The target is a glutathione S-transferase from Pseudomonadota.

Target sequence: MASISQKKRLENGDDYLAVNPKGQVPALLLDDGTLLTEGVAIMQYLADSVPDRQLLAPVSSLARYHTLEWLNYIATELHKGFTPLFRPDTPETLKPAVRAGLEKKLQYVDESLSDDQWICGQRFTIADAYLFTVLRWAYGVKLNMDGLTHIESYMQRVAKRPTVAAALKAEGLN

Starting minibinder sequence: MTKEEKENEKKEMKGDLKMLFLSGISEASDSLIVEPVPFEWFNAKGEKVKAKMFIPSKENGLLLF

Predicted starting complex, target first:
């Protein structure tokens, strides 16, 4: 038997690894055959493709790199920090330390937020789209969110944006 | 704003959020069913860009938070 598993497949049964050898989602396949992977890279590409939406500051500005700073923190420290809580094979004895580590990092996120602000300041950016998603996971796995009042307010503020509200409705998450 | 511009904005934002909402759950399993979804927008030059976004299929039975 080949060592490659068909556990990652398209709906039609084809091997997903033939599309993306890393076996992860999301992946964006352009009509010319270019494959772009990694959610942070995809979000930057999309934001730069529609600059009038102001989802990412232009290359000439320091504000862009503060958004990238947040995107990298979210991707590496938060998103991937959840992996042991999502895998069925993680020993239960390891999970308290994983949870405590995430909760400490969420304290930093809470301190970084203020009333009436987005994570990068005055403008909603792709960092907020990513952060909102990951913070929903924090509630879903029942991390201790007690006292994180800026996060609590922020989640309501993001959810009320028309485009976010439409996405939540479309996904059945409201 | 034109009807097409409004629809493109909604589709683009929904795609980003759907992609992010589902990505974490895919890492919780040794198996994954992937769905290619049409993903189209107008770029800054006014050109229509056509792509496919690969996201977790609802056939996985994944719960969205």
């Amino acid at each position: 038997m080949a060592s490659i598993s068909q556990k990652k497949r398209l709906e039609n049964g084809d091997d997903y690894l033939a599309v993306n050898p890393k076996g992860q989602v999301p992946a964006l396949l352009l009509d010319d055959g270019t494959l772009l992977t990694e959610g942070v890279a995809i979000m930057q590409y999309l934001a730069d493709s529609v600059p009038d939406r102001q989802l990412l500051a232009p290359v000439s500005s320091l504000a862009r790199y503060h958004t990238l700073e947040w995107l990298n923190y979210i991707a590496t420290e938060l998103h991937k920090g959840f992996t042991p809580l999502f895998r069925p094979d993680t020993p239960e004895t390891l999970k308290p330390a994983v949870r405590a580590g995430l909760e400490k990092k969420l304290q930093y996120v809470d301190e970084s937020l203020s009333d009436d602000q987005w994570i990068c300041g005055q403008r909603f950016t792709i960092a907020d789209a990513y952060l909102f998603t990951v913070l929903r996971w924090a509630y879903g796995v029942k991390l201790n969110m007690d006292g994180l009042t800026h996060i609590e307010s922020y989640m309501q503020r993001v959810a009320k944006r028309p485009t976010v509200a439409a996405a939540l409705k479309a996904e059945g998450l409201n | 704003m034109t009807k097409e511009e409004k629809e493109n904005e909604k589709k683009e934002m929904k795609g980003d959020l759907k992609m992010l909402f589902l990505s974490g759950i895919s890492e919780a399993s040794d198996s994954l069913i992937v769905e290619p979804v049409p993903f189209e927008w107008f770029n800054a030059k006014g050109e229509k860009v056509k792509a496919k976004m690969f996201i977790p299929s609802k056939e996985n039975g994944l719960l969205l938070f």

All structures and changes in binding described here are computational predictions, and none has been checked by measurement.

What does I55L do in the binder's second strand, where isoleucine only grazes the target's V25?

Result: The mutant ties in silico with the starting design, which remains the reference, meaning the best design so far. Leucine brushes target V25 and P26, while binder I33 loses contact with target R9. Neither isomer engages the target much, which may explain the tie.

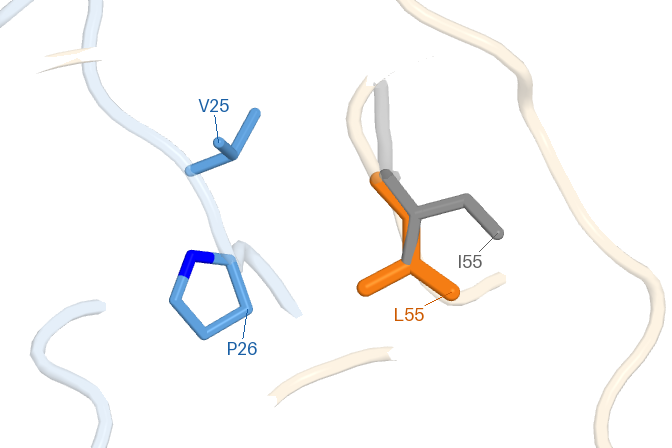
Binder edit I55L beside target V25 and P26, with the old side chain in gray, the new one in orange and target residues in blue. Throughout, dashed lines are the polar contacts of just the one model drawn; a bond that most other predictions lack is treated as absent in the text.

G24, in the binder's helix, makes only faint contact with target H79, F86 and W137. What happens when G24L gives it a side chain?

Result: Computed performance is about the same, and the edit is not kept. Leucine rests against target T133 and W137, but hydrogen bonds from binder L32 to target K7 and from binder S57 to target E11 disappear. The added packing may be offset by those losses.

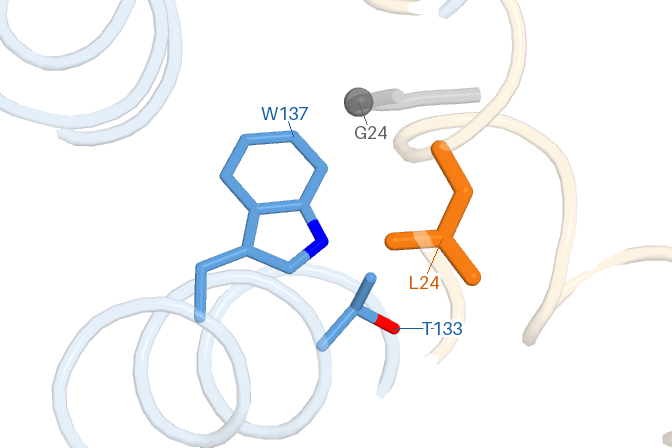
G24L with target T133 and W137, the old binder laid onto the new pose.

How do L22R and S31D fare together, when the binder's helical L22 has no steady partner and its loop residue S31 just reaches target K7?

Result: This mutant outperforms the reference in silico, and both edits carry forward. R22 forms a salt bridge with target E171, binder D31 lies against target K7, and binder L64 picks up target F86. Each edit places a charge near an opposite one, a plausible source of the gain, though neither is tested alone.

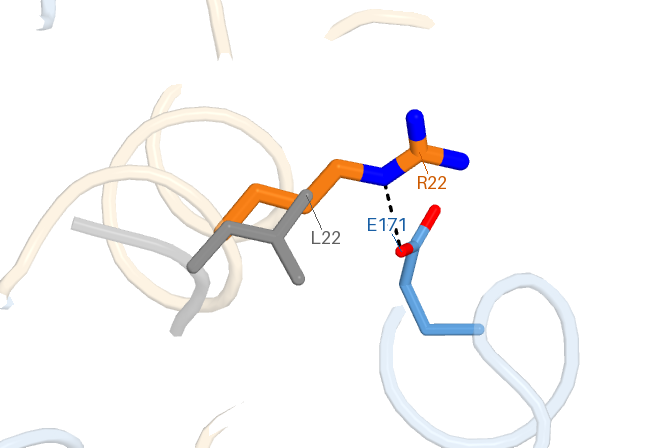
L22R shown with target E171.

In the binder's first strand, N43 lightly touches target S49. What comes of shortening it with N43S?

Result: The prediction hardly moves, so asparagine stays. Serine touches target S49 just as lightly, as might be expected of one small polar residue replacing another. Elsewhere, binder E9 gains a salt bridge with target R53 and binder M13 meets target F124, without evident benefit.

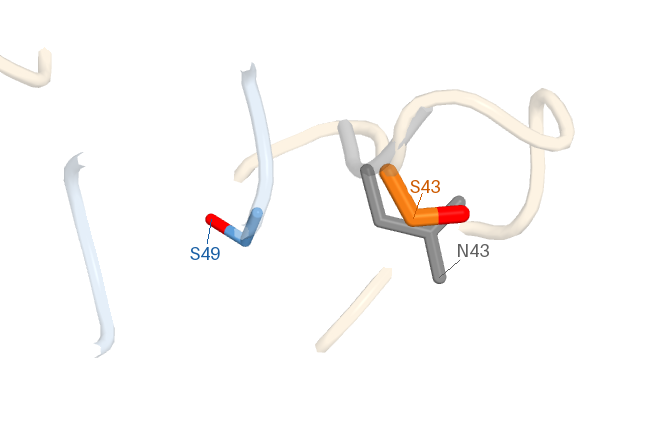
N43S shown with target S49.

Binder S23 sits in the helix against target V25 and P26. How does the longer, less polar side chain of S23M compare?

Result: It matches the reference in silico and is set aside. Methionine keeps target P26 and reaches H79 and Y130, but gives up V25. The site appears to have room for a flexible side chain, which trades neighbours for no net advantage.

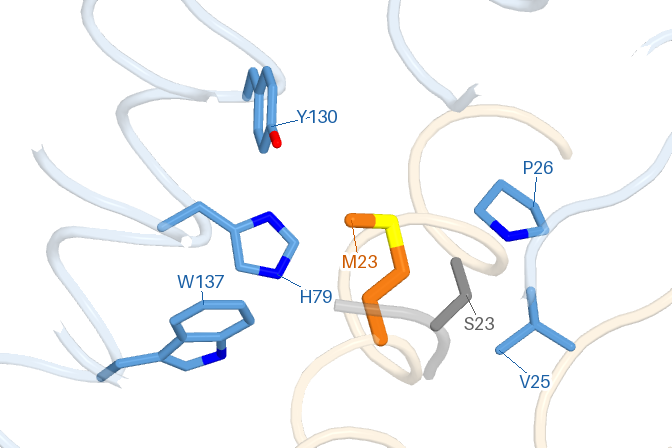
S23M among target V25, P26, H79, Y130 and W137.

What is the effect of M53P in the binder's second strand, where methionine nestles against target L28 and I42?

Result: The mutant underperforms the reference by a wide margin in silico and is dropped. No reliable bound arrangement emerges, so its contacts cannot be described. Proline lacks an amide hydrogen and restricts the backbone, so it probably distorts the strand whose flanking residues, K52 and F54, hydrogen bond to the backbone of target L29 and A27.

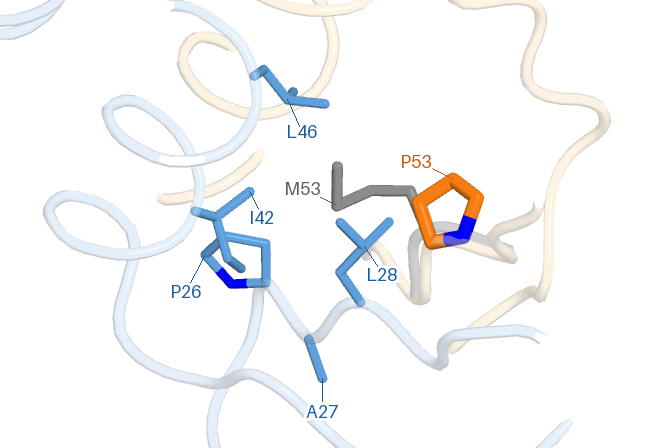
The site of M53P, with target P26, A27, L28, I42 and L46.

In the reference, binder I55 skims target V25 and P26 from the second strand. What does trimming it with I55V do?

Result: The two designs are level in silico, and isoleucine is retained. Valine skims only target V25, while binder M19 gains target G39 and binder L64 loses target F86. As with leucine, the likely explanation is that this side chain contributes little to the interface.

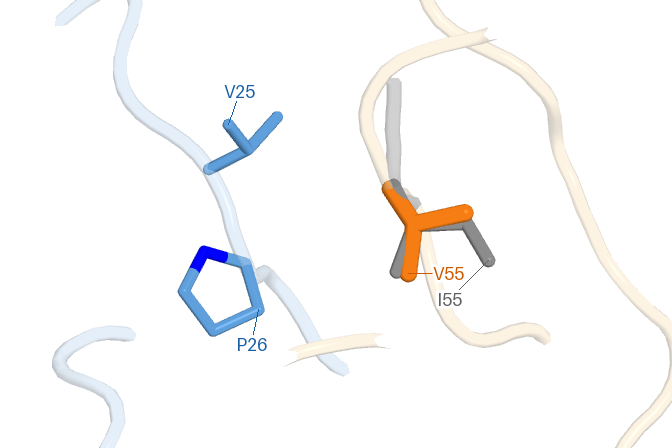
I55V beside target V25 and P26.

In the binder's helix, E7 has no lasting target contact, while E27 forms a salt bridge with target K80, a hydrogen bond with T83 and a backbone hydrogen bond with R87. What follows from combining E7D and E27R?

Result: Predicted binding is essentially unchanged, and neither edit is kept. D7 still lacks a partner, and R27 leans on target F86 in place of the polar contacts. Gains elsewhere, including a salt bridge from binder K18 to target E171, may compensate.

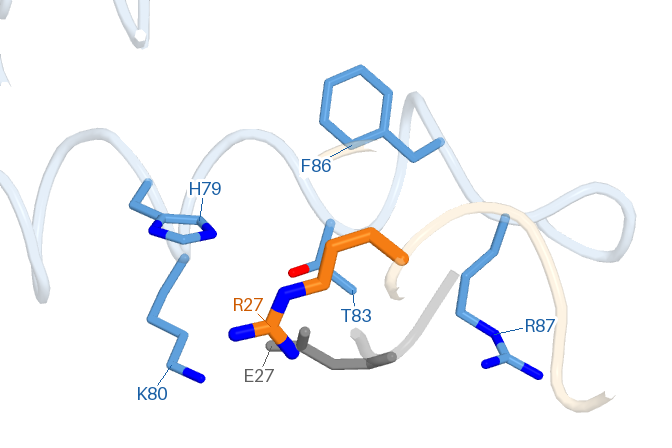
E27R with target H79, K80, T83, F86 and R87.

Binder E35, in the first strand, lies against target E11, bringing like charges close together. How does E35Y perform?

Result: In silico it underperforms the reference, so glutamate stays. Tyrosine still contacts target E11, and binder G61 gains a backbone hydrogen bond to target E171. However, binder K18, M19 and F21 lose their respective contacts with target E171, P26 and T133. The bulky ring may disturb how the helix sits, outweighing any relief from repulsion.

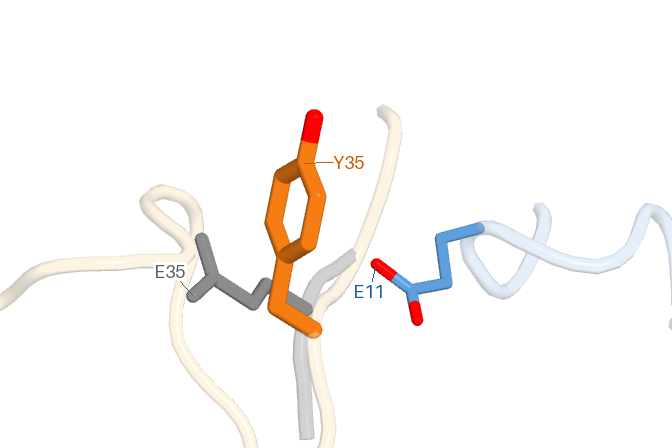
E35Y next to target E11.

In the binder's terminal loop, L63 grazes target E171, while F65 covers target W137 and G140 and makes a backbone hydrogen bond to R136. What do L63M and F65M do as a pair?

Result: The pair performs on a par with the reference in silico and is not adopted. M63 has no stable partner, and binder L64 loses target F86. M65 meets target F86, G140 and V141 and preserves the bond to R136, suggesting that the tail can rearrange at little cost.

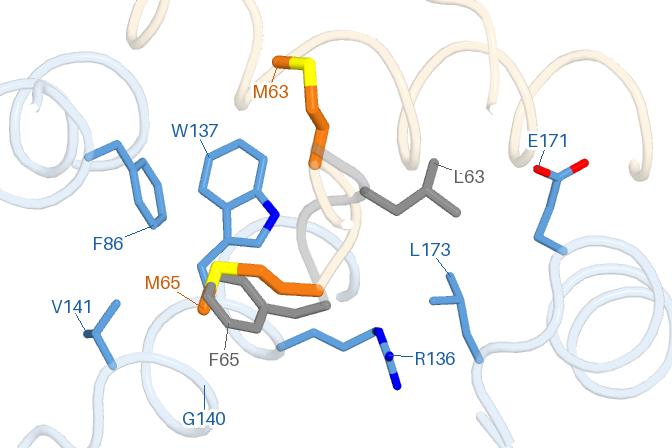
F65M and L63M with target F86, R136, W137, G140, V141, E171 and L173.

What if E35H puts histidine in the binder's first strand, replacing the glutamate that lies against the like-charged target E11?

Result: The mutant underperforms in silico, and the reference stands. Histidine touches target E11 and hydrogen bonds to it, but the binder shifts its pose. Binder L17 loses target A129 and V164, and binder K18 loses target E171. The new local bond seems to be worth less than the helix packing given up.

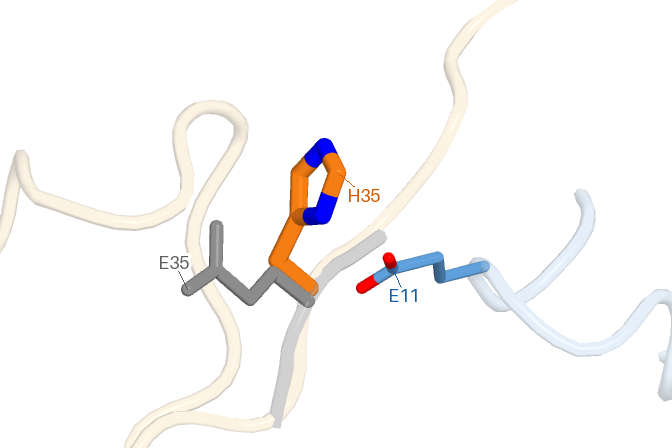
E35H next to target E11.

Binder L20 projects from the helix onto target M43, A129, Y130 and T133, and binder A51 meets target L28 and L30 from the second strand. How does a mutant with L20M and A51I fare?

Result: It comes out even in silico, and both edits are left behind. M20 keeps its neighbours except target A129, and I51 retains alanine's partners. Backbone hydrogen bonds from binder A44 to target S49 and from binder K50 to target D31 vanish, while binder W41 gains a hydrogen bond to the backbone of target L46. These changes may roughly cancel.

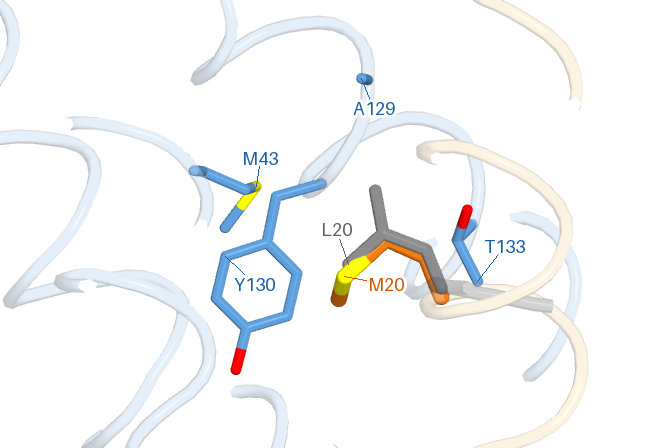
L20M among target M43, A129, Y130 and T133.

D30, in a binder loop, has only glancing contact with target K7, K8 and R87. What happens when D30M removes its charge?

Result: No clear difference is predicted, so aspartate remains. Methionine settles against target P88. A small hydrophobic contact here is apparently worth about as much as an acid loosely held near basic residues.

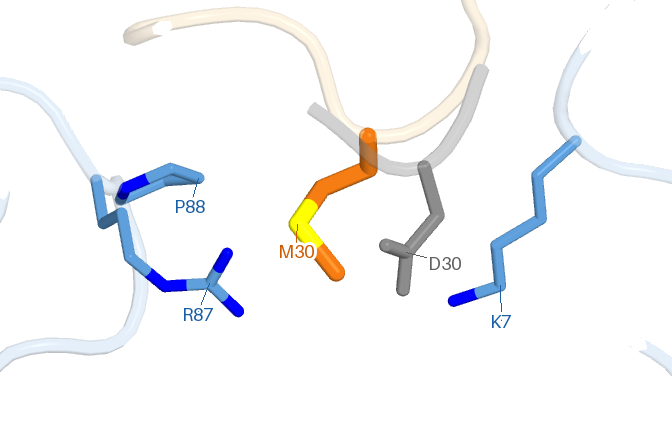
D30M with target K7, R87 and P88.

On the binder's helix, D16 just brushes target L46 and I126. What does D16I change?

Result: The mutant outperforms the reference in silico and takes its place. Isoleucine packs against target M43 and L46, and binder E5 adds a backbone hydrogen bond to target R53. Taking a carboxylate out of water is costly without a polar partner, so an aliphatic side chain probably suits this hydrophobic patch better.

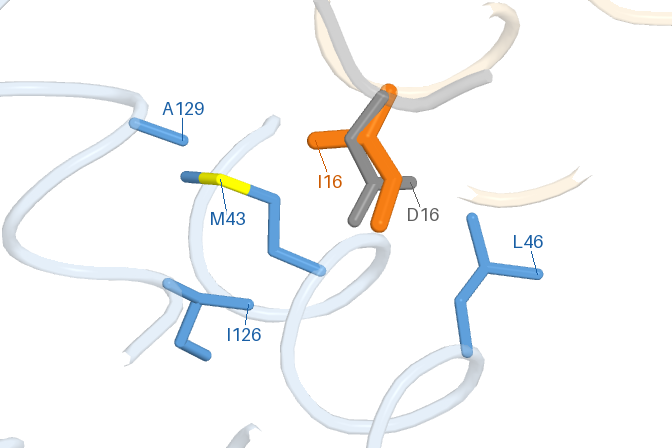
D16I among target M43, L46, I126 and A129.

How does M53L affect the binder's second strand, where methionine contacts target L28 and I42?

Result: Leucine draws level with methionine in silico, and the reference is unchanged. It holds target L28 but no longer reaches I42. This tolerance suggests that proline's large penalty comes from its effect on the backbone more than from the loss of methionine.

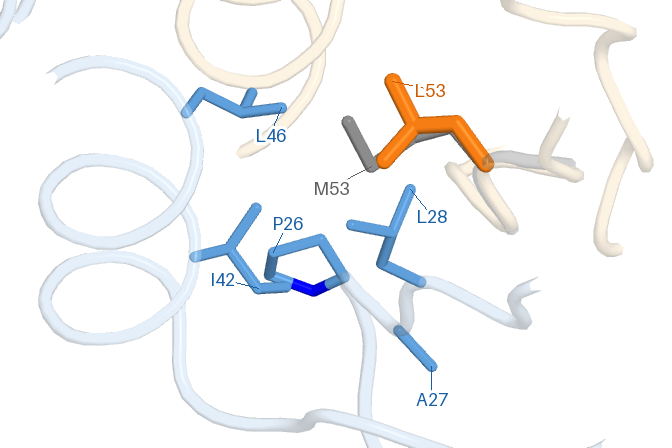
M53L with target P26, A27, L28, I42 and L46.

In the reference, binder E12 extends from the helix to rest on target V50. What is the outcome of E12I?

Result: Outperforming the reference in silico, this mutant is carried forward. Isoleucine contacts both V50 and L46 of the target. Binder E9 forms a salt bridge with target R53, and binder M1 and K14 gain packing, although binder E5 and E27 lose their bonds to target R53 and H79. I12 sits one helical turn from binder I16 and likely extends the same hydrophobic face.

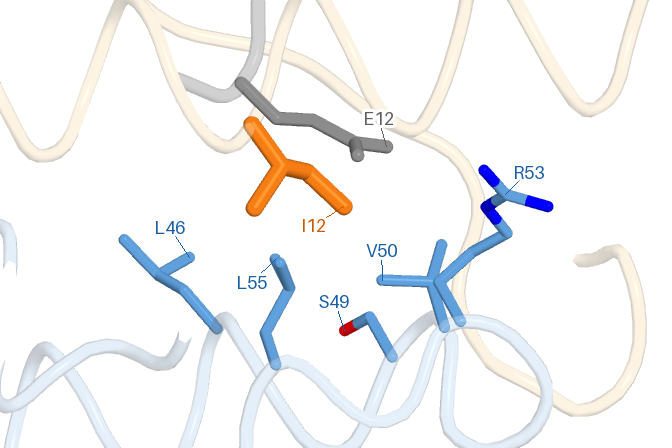
E12I with target L46, S49, V50, R53 and L55.

At the end of the binder's terminal loop, F65 now lies across target F86, W137, G140 and V141, with a backbone hydrogen bond to R136. What does F65A do?

Result: The mutant keeps pace with the reference in silico but does not replace it. Alanine retains only the backbone bond. Binder I25 gains contact with target F82 and T83, and binder A28 makes a backbone hydrogen bond to target R87. Either these make up for the ring, or it contributes less than its contacts imply.

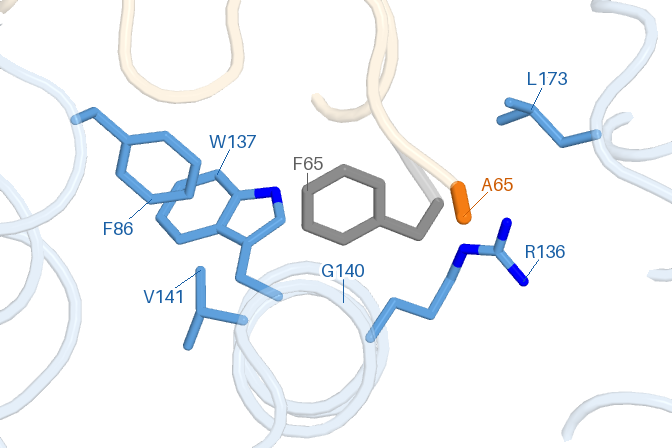
F65A with target F86, R136, W137, G140, V141 and L173.

Binder E35 still lies against the negatively charged target E11 from the first strand. What comes of reversing its charge with E35K?

Result: It is a tie in silico, and glutamate is kept. Lysine touches target E11 without forming a salt bridge, while binder F21 gains target E171 and binder M53 loses target I42. Since either charge is tolerated but tyrosine and histidine underperform, flexibility may matter more here than charge, though those rings are tested on an earlier reference.

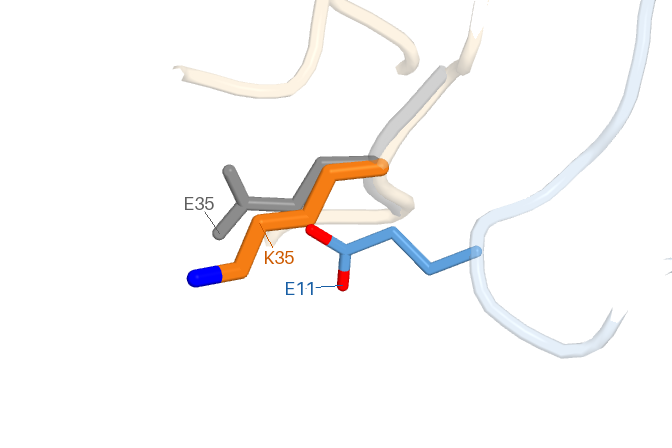
E35K next to target E11.

The best design overall carries E12I, D16I, L22R and S31D. It far outperforms the starting design in silico, and its interface is predicted with confidence.

Final sequence: MTKEEKENEKKIMKGILKMLFRSGISEASDDLIVEPVPFEWFNAKGEKVKAKMFIPSKENGLLLF

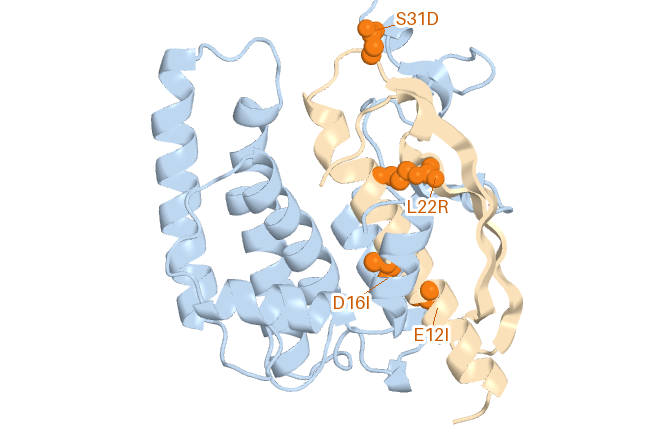
The whole final complex, with the target in pale blue, the binder in pale orange and side chains that differ from the start as orange spheres.

What does this target want from a binder?

The predictions favor a helix with a continuous hydrophobic face. Binder I12 and I16 cover target M43, L46 and V50, and each outperforms an acid at its position. Binder L17, M19, L20 and F21 continue that face over target residues including I42, A129, Y130, F132 and L168. Complementary charges are favored as a pair: binder R22 by target E171 and binder D31 by target K7.

The models also rely on backbone pairing, with binder L32 and V34 along target K7, R9 and E11, and binder K50, K52 and F54 along target D31, L29 and A27. The binder's aromatic F39, W41 and F54 add packing around these strands. Binder position 53 suits methionine or leucine, and position 35 a flexible, charged side chain. The edits tried at binder positions 23, 24, 30, 43, 55 and 65 make little predicted difference. What the predictions disfavor is proline at binder position 53, tyrosine or histidine at 35, and acids facing the hydrophobic patch around target L46.